Interviewer: One histidine on the target touches three residues of a single helix in the starting binder. The target is a carboxymuconolactone decarboxylase family protein from Roseobacteraceae, and the binder is a 76-residue minibinder.

Target: MTHSVSWIEDDTPVESFLTEEMRQEVCRDDGTLHRLYQALSPWPSAILPVHKFYQAILHAPDAPLDLHNAEFVATYVAILNHCIYARAHHGENFCATAPDRHKAEQVLAVLEQGDLQSDVLSDRQRAIALYTRKLSHTPETMTRENIDALTATGLSAAEIVHVNQITASFAYWTRMINGLGITLGDEAIGLETTTLTDIMEGQPNG

Starting binder: MVTFGPLTFDSREEARAALREALAAYRATPSPDWPEGSPEDREKPVDPDATPEQKAAQRAYLDRVLRELIQRLGLP

The predicted pose of the binder on its target:
């Protein structure tokens, strides 16, 4: 069974390497492998470690940042690295976890524009975005002042480490995705069953 | 105060329904960037007599519930 989810041609049948653990953890409802992990099929032993790393950083039950703020960081890295795949999923998750979806969409528009001084961003969001942008683009220029700026907004040490780890791990994810040419296809987007078409048209019905 | 029981489901459909309920409750809880929560989702239980500390604990609980559901469902 061959399908091109990425720039890599691969004829390996997915069933030839699926373990029971993989069926439980990295497959869709219909038993097929998630599109992201299909792209790793030529080296399938990488799939579970990569998935577990993702879950440990973004979705750990004891994560210091709440989900909405964690998705803010993840989405901004996807924006900074021009990763359509990650931007679609995590932008939707950011909006879906916001009480006011339209305000959340305004936040994303500000991030897309790089207008980090906009009053649409809270002081906390601004400090996180400034940290995330600097770490993403010029990591060699980081100083203690960058940590101090996050502390000044009231973030705990654990929350600051979490901002750092989301930023670094999404640099990994966006490079993997863009470097392999992984595309969304028709898969459901984020936590809700919204398609890419619905997001691009700006009118998800819910 | 909103309480979710153990994460035990007979099907992925039941787990997805639980996710939607938890997400709506999560949107209804106040947070630093959303001090009023979602008016649209206020029908979900938030104890009107809860202190700010109790509301924060409720949100943290719902956050854990969401993350466990996301992990079990294999969602992004």
């Amino acid at each position: 069974m061959t399908h091109s989810v990425s720039w890599i041609e691969d004829d390996t049948p997915v069933e030839s390497f699926l373990t029971e653990e993989m069926r439980q953890e990295v497959c869709r409802d219909d038993g097929t492998l998630h599109r992201l992990y299909q792209a790793l099929s030529p080296w399938p032993s990488a799939i579970l470690p990569v998935h577990k790393f993702y879950q440990a950083i973004l979705h750990a039950p004891d994560a210091p940042l709440d989900l909405h703020n964690a998705e803010f960081v993840a989405t901004y890295v996807a924006i900074l690295n021009h990763c359509i795949y990650a931007r679609a999923h995590h932008g939707e998750n950011f909006c879906a976890t916001a009480p006011d979806r339209h305000k959340a969409e305004q936040v994303l528009a500000v991030l897309e524009q790089g207008d980090l001084q906009s009053d649409v961003l809270s002081d906390r969001q601004r400090a996180i975005a400034l940290y995330t942008r600097k770490l993403s683009h010029t990591p060699e220029t980081m100083t203690r002042e960058n940590i101090d700026a996050l502390t000044a907004t009231g973030l705990s040490a654990a929350e600051i480490v979490h901002v750092n780890q989301i930023t670094a791990s999404f640099a990994y994810w966006t490079r993997m995705i863009n470097g392999l040419g992984i595309t969304l296809g028709d898969e459901a987007i984020g936590l809700e069953t919204t398609t890419l078409t619905d997001i691009m048209e700006g009118q998800p019905n819910g | 105060m909103v309480t979710f029981g153990p994460l035990t489901f007979d099907s992925r459909e039941e787990a997805r329904a639980a996710l939607r309920e938890a997400l709506a409750a999560y949107r209804a809880t106040p947070s630093p960037d959303w001090p009023e929560g979602s008016p649209e989702d206020r029908e979900k239980p938030v104890d009107p007599d809860a202190t700010p500390e109790q509301k924060a604990a409720q949100r943290a609980y719902l956050d854990r519930v969401l993350r466990e559901l996301i992990q079990r469902l294999g969602l992004p």

Designer: That histidine is the target's H59, met by the binder's R67, I70 and Q71. All structures and outcomes here are computed, not measured. Each mutant is compared with the reference, the best binder so far.

Interviewer: Take R to A at position 59, R to L at 67 and E to S at 68, all in helix 3. R59 pairs with target D66, R67 hydrogen-bonds to the target backbone at L58 and L65, and E68 has no steady partner. Does binding weaken or strengthen?

Designer: It weakens greatly in the prediction, and no reliable pose emerges. Alanine and leucine cannot replace the arginines' polar bonds, which probably matters.

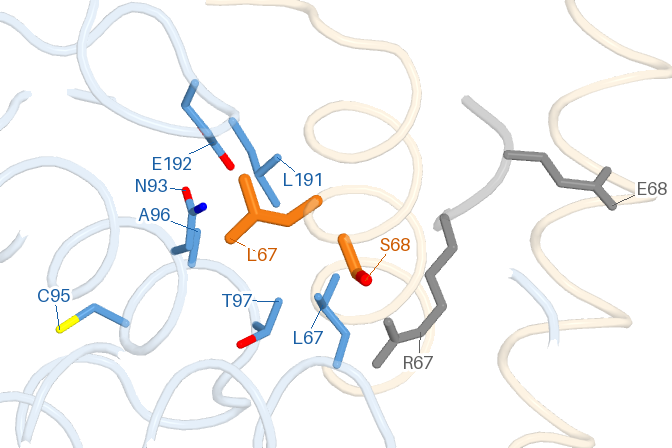
R67L and E68S near target L67, N93 and T97, with old side chains gray, new ones orange and target residues blue. The close-ups each come from a single predicted structure, whose polar contacts are dashed; only those that persist from model to model count as bonds in the text.

Interviewer: Consider R to F at position 27 and L to F at 75. R27, in helix 1, bonds to the target's A96 backbone and pairs with E192; L75 rests on target L191. Does binding rise?

Designer: No, predicted binding falls steeply, leaving the placement uncertain. Phenylalanine offers neither arginine's charge nor its hydrogen bonds, though either mutation could be responsible.

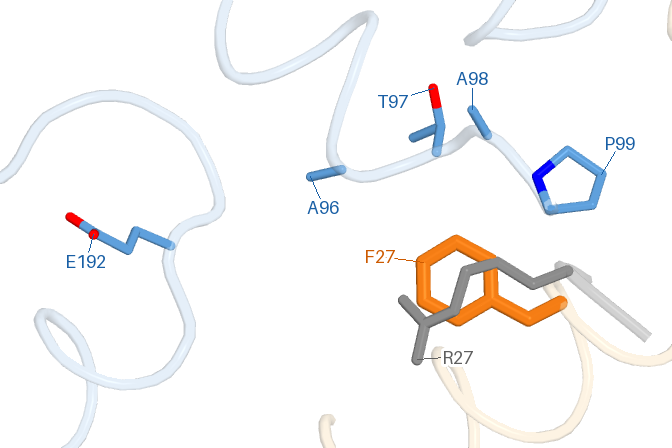
R27F beside target A96, T97 and E192.

Interviewer: Imagine L to V at position 23, R to K at 27 and D to F at 63. L23 lies against target A96 and T97, R27 pairs with E192, and D63 bonds to the target's L67 backbone. How does affinity compare?

Designer: Predicted affinity is far lower, with no trustworthy pose. Keeping a positive charge at 27 is not enough here; shorter reach at 23 and lost polarity at 63 may contribute.

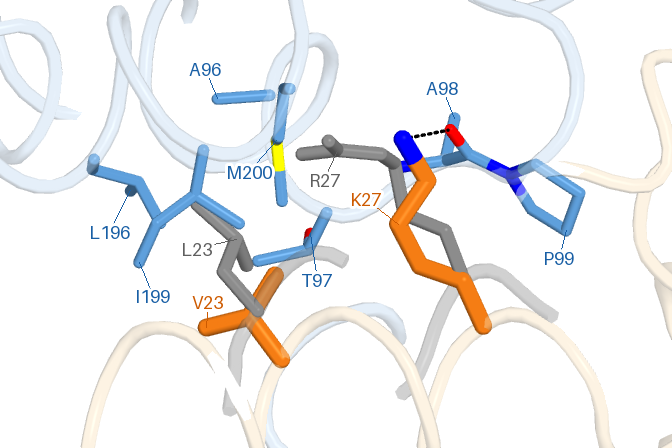
R27K and L23V near target A96, T97 and A98.

Interviewer: D to W at position 63 and Q to M at 71 would impair recognition. True? D63 meets target D66 and L67, while Q71 touches Q55 and bonds to the H59 backbone.

Designer: True, modelled recognition is impaired. W63 finds no steady partner and M71 retains only target Q55. The binder shifts, losing R59's salt bridge and R67's backbone bonds, so the original polar pair may help seat helix 3.

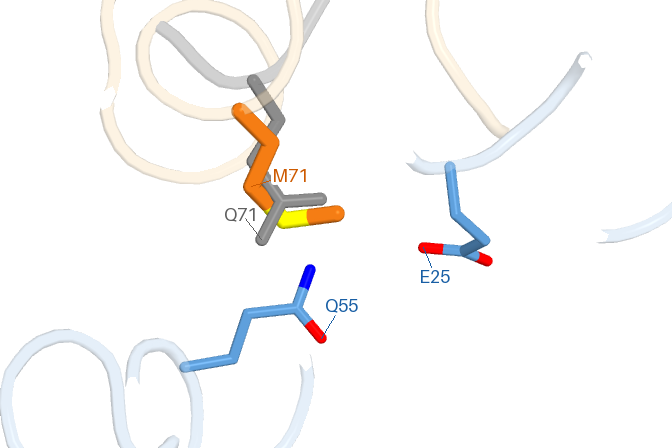
Q71M near target E25 and Q55.

Interviewer: Does the binder do better with R to Y at position 12, S to D at 38 and R to Y at 67? R12 pairs with target D29, S38 bonds to the P99 backbone, and R67 to the L58 and L65 backbone.

Designer: No, the prediction is far worse, without a dependable pose. Tyrosine probably cannot reproduce arginine's several hydrogen bonds at 67, but that mutation is not isolated.

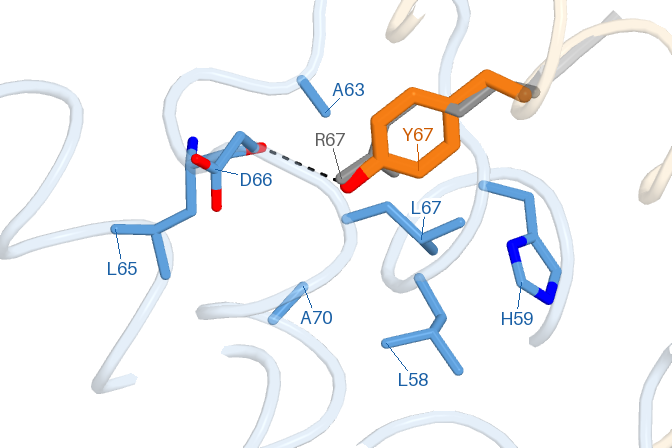
R67Y among target L58, H59 and L65.

Interviewer: What about S to D at position 38, Q to R at 71 and P to W at 76? S38 touches target P99, Q71 meets Q55 and H59, and the terminal P76 lies against H89 and G190. Do they improve or spoil binding?

Designer: They improve predicted binding, and this mutant becomes the reference. W76 spreads across target H34, L36, Y37, Y54 and H89, R71 adds P61, and D38 has no steady partner. A large ring filling that aromatic pocket is a plausible explanation, though the mutations come together.

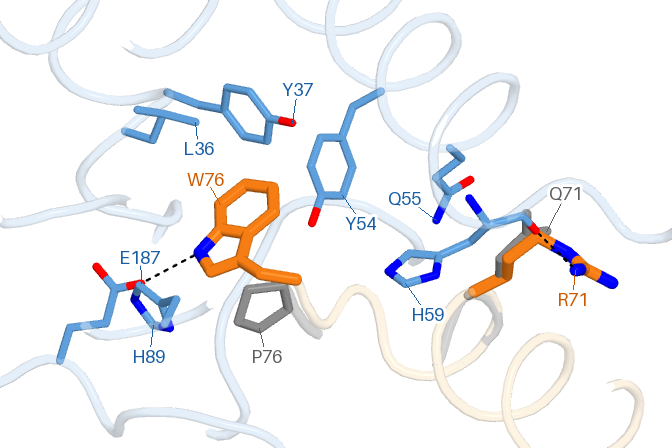
P76W and Q71R near target L36, Y37, Y54, Q55 and H89.

Interviewer: Take two loop mutations, T to Y at position 29 and W to Y at 34. T29 has no steady partner; W34 covers target A98, P99, D100, K103 and A104. Weaker or stronger?

Designer: Stronger in the model, so both carry forward. Y34 keeps most of that surface and hydrogen-bonds to target H68, while Y29 only grazes P99. A ring with a polar tip seems to suit this partly polar patch.

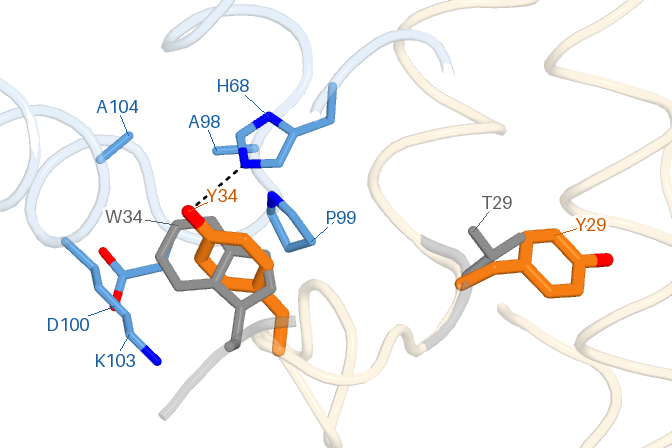
W34Y and T29Y near target H68, P99 and K103.

Interviewer: Does binding rise after R to Q at position 12, D to H at 38 and L to Q at 75? R12 pairs with target D29, D38 now rests on P99, and L75 brushes Y54 and L191.

Designer: No, predicted binding stays about flat, and the reference stands. Q12 still touches target D29 without the salt bridge, H38 keeps P99, and Q75 bonds to the G190 backbone. These positions may be tolerant, or the effects may cancel.

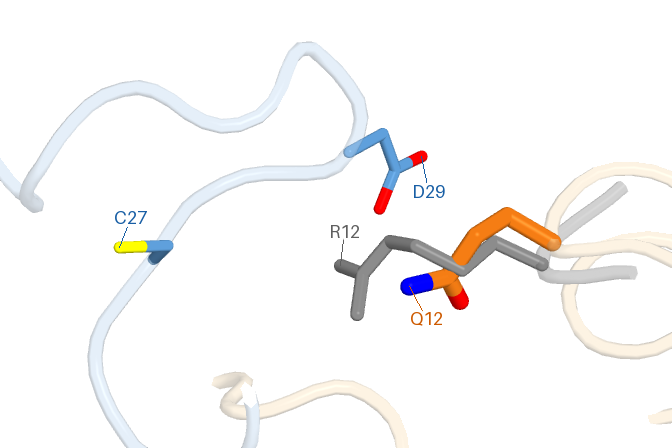
R12Q beside target C27 and D29.

Interviewer: Imagine T to D at position 8, P to Y at 45 and Q to E at 54. None has a steady target contact. How does affinity compare?

Designer: Predicted affinity is higher, making this the reference. The new residues have no steady partners either, so direct contacts don't explain it. Elsewhere, binder L19 gains target L191, Y26 regains its H68 backbone bond and R27 reaches P99, perhaps through subtle repositioning.

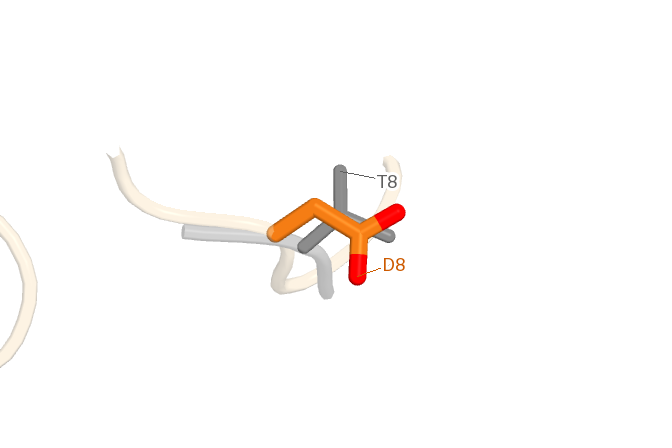
T8D, with no target residue close enough to draw.

Interviewer: Y to F at position 34 and E to R at 68 would impair recognition. True? Y34 bonds to target H68; E68 has no steady partner.

Designer: True, according to the prediction. F34 covers the same surface but loses the hydrogen bond, R68 finds no partner, and R27's salt bridge to target E192 disappears. The hydroxyl probably helps, although the charge reversal could also matter.

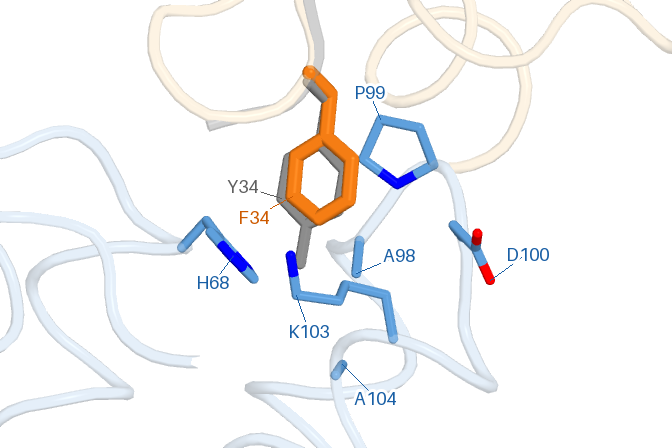
Y34F beside target H68, P99 and K103.

Interviewer: Is binding better with Y to E at position 34, G to A at 37 and L to F at 73? Y34 spans target H68 and A98 through D100, G37 skims P99, and L73 brushes R28 and D29.

Designer: No, it is predicted to be worse. E34 bonds to target Q125 and keeps H68 and P99, but loses A98, D100 and K103. A37 rests on P99 and F73 grazes Q24. Glutamate likely covers too little of the ring's patch.

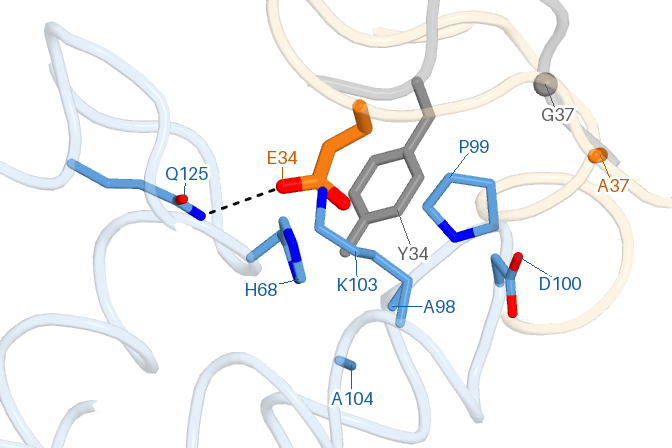
Y34E and G37A near target H68, P99 and Q125.

Interviewer: Consider R to Y at position 20, Y to K at 26 and D to R at 63. R20 brushes target E192, Y26 bonds to the L67 and H68 backbone, and D63 to that of L67. Do they improve or spoil binding?

Designer: They spoil it badly in the model. Y20 bonds to the target's E192 backbone, K26 pairs with D66, and R63 bonds to the A63 and P64 backbone. These new links apparently cannot replace the grip on L67 and H68.

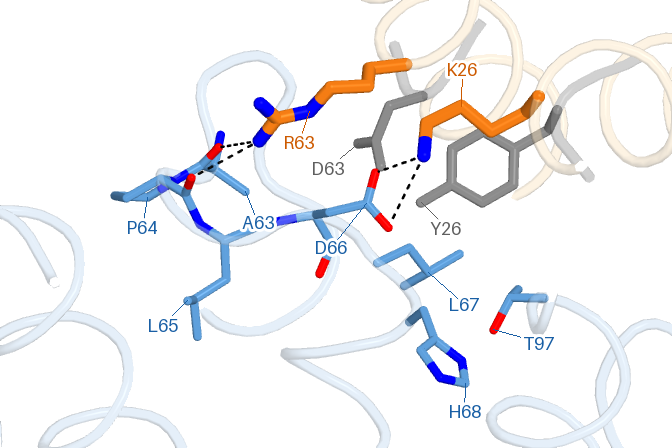
D63R and Y26K near target A63, D66, L67 and H68.

Interviewer: Take R to Y at position 12, Y to S at 34 and W to T at 76. R12 touches target D29, Y34 the H68 patch, and W76 the aromatic pocket, now including Y85. Weaker or stronger?

Designer: Much weaker, as predicted by the model. The pose shifts and none of the replacements holds a steady contact. Serine and threonine are probably too small to stand in for the rings.

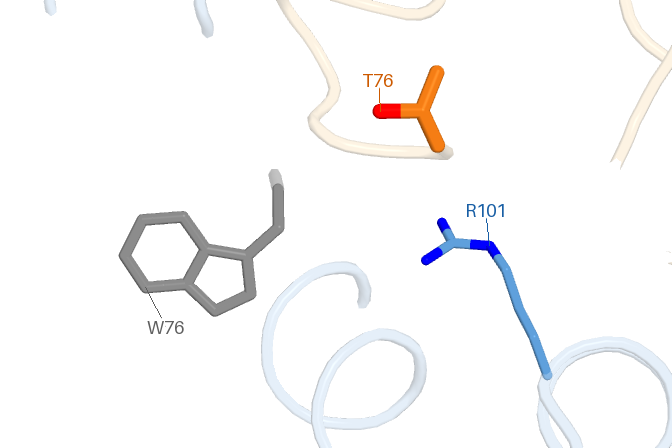
W76T with target R101.

Interviewer: Does binding rise after Y to Q at position 26 and R to E at 59? Y26 meets target L67, H68 and T97; R59 pairs with D66.

Designer: No, computed binding falls. Neither replacement keeps a steady partner. Glutamine may lack the reach, and target D66 could repel glutamate.

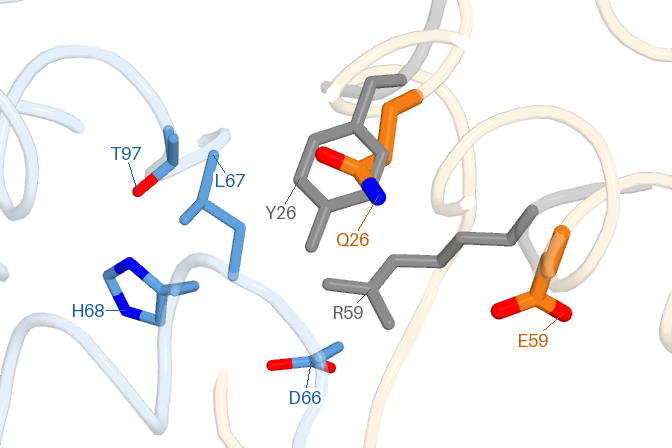
Y26Q and R59E near target D66, L67 and H68.

Interviewer: Imagine R to Q at position 27, D to P at 33 and R to K at 64. R27 spans target A96 through P99 and pairs with E192, D33 bonds to K103 and S122, and R64 grazes P61. How does affinity compare?

Designer: Expected affinity is lower. Q27 keeps only the bond to target A96, P33 lies against S122 and Q125 without hydrogen bonds, and K64 still grazes P61. The lost polar links are a likely cost.

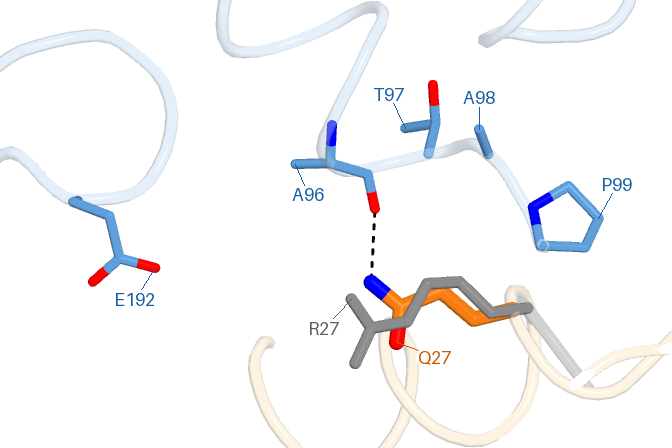
R27Q beside target A96, T97 and E192.

Interviewer: R to K at position 12, R to W at 67 and I to L at 70 would impair recognition. True? R12 touches target D29, R67 bonds to the L58 and L65 backbone, and I70 rests on H59 and L191.

Designer: True, predicted recognition suffers severely. K12 loses its partner, L70 keeps only target L191, and W67 lies against H51, Y54, Q55 and H59. Even with a bond to Q55, its bulk seems a poor substitute for arginine's backbone bonds.

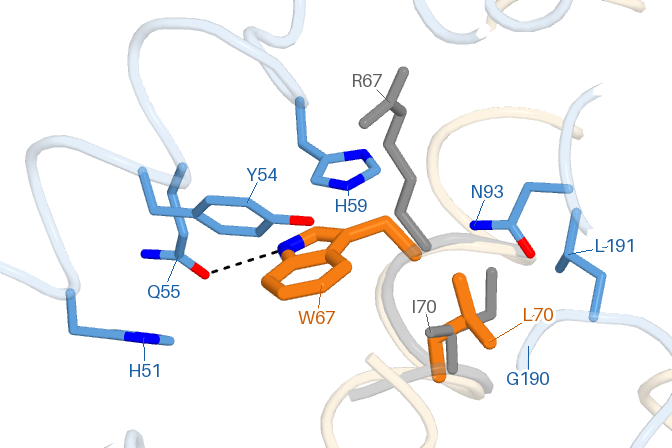
R67W and I70L near target Y54, Q55, H59 and L191.

Interviewer: Is binding better with D to Y at position 33, D to L at 38 and R to V at 59? D33 bonds to target K103 and S122, D38 touches P99, and R59 pairs with D66.

Designer: No, far worse in the prediction. Y33 moves to target N69, R124 and Q125, while L38 and V59 have no steady partners. Helix 1 also loses packing, suggesting the disruption spreads.

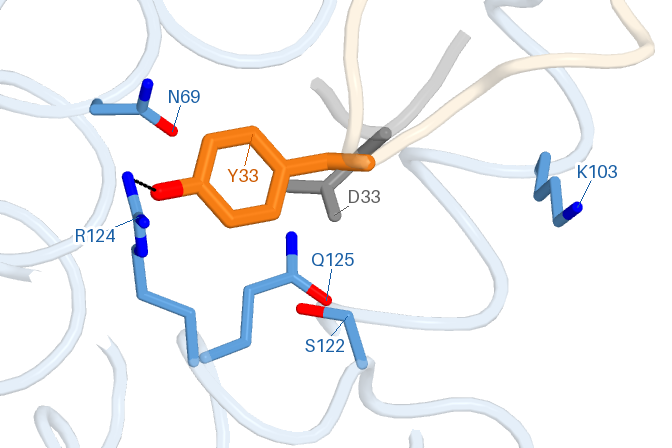
D33Y near target N69, S122, R124 and Q125.

Interviewer: Do Y to D at position 34 and I to L at 70 improve or spoil binding? Y34 covers the target's H68 patch; I70 touches H59 and L191.

Designer: They spoil predicted binding considerably. L70 keeps both partners and adds target L67, but D34 has only a salt bridge to K103, and R27 loses its A96 and E192 bonds. One charge pair probably cannot replace the ring's packing.

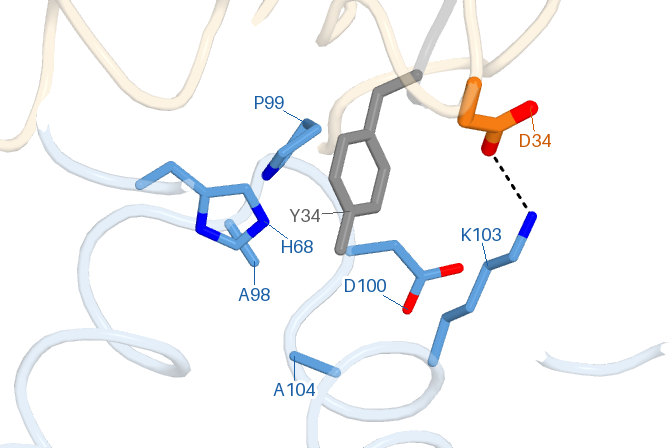
Y34D beside target H68, P99 and K103.

Interviewer: Which design is best overall?

Designer: The reference with D8, Y29, Y34, D38, Y45, E54, R71 and W76. It is predicted to bind far better than the start, with a confidently modelled interface.

Final binder: MVTFGPLDFDSREEARAALREALAAYRAYPSPDYPEGDPEDREKYVDPDATPEEKAAQRAYLDRVLRELIRRLGLW

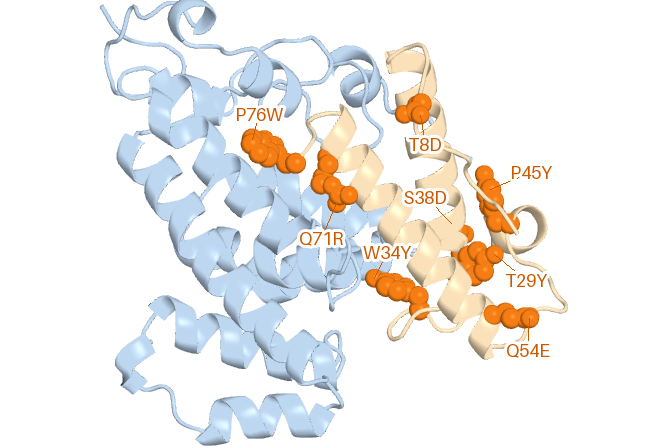
The final complex, target pale blue and binder pale orange, with side chains that differ from the start as orange spheres.

Interviewer: What does this target want from a binder?

Designer: The predictions favor tryptophan at binder position 76, in the target's pocket around Y37, Y54 and H89, and tyrosine at 34, packing on P99 and bonding to H68. They favor arginines at 27 and 59 opposite target E192 and D66, and at 67 and 71 for bonds to the target backbone. Binder Y26, D63 and D33 supply further hydrogen bonds, while L23 and I70 provide hydrophobic packing.

Positions 12, 38 and 75 look more forgiving. Avoid small or acidic residues at 34, a small one at 76, and trading the polar anchors for hydrophobic bulk. Because every mutant combines mutations, each single-position preference remains an inference.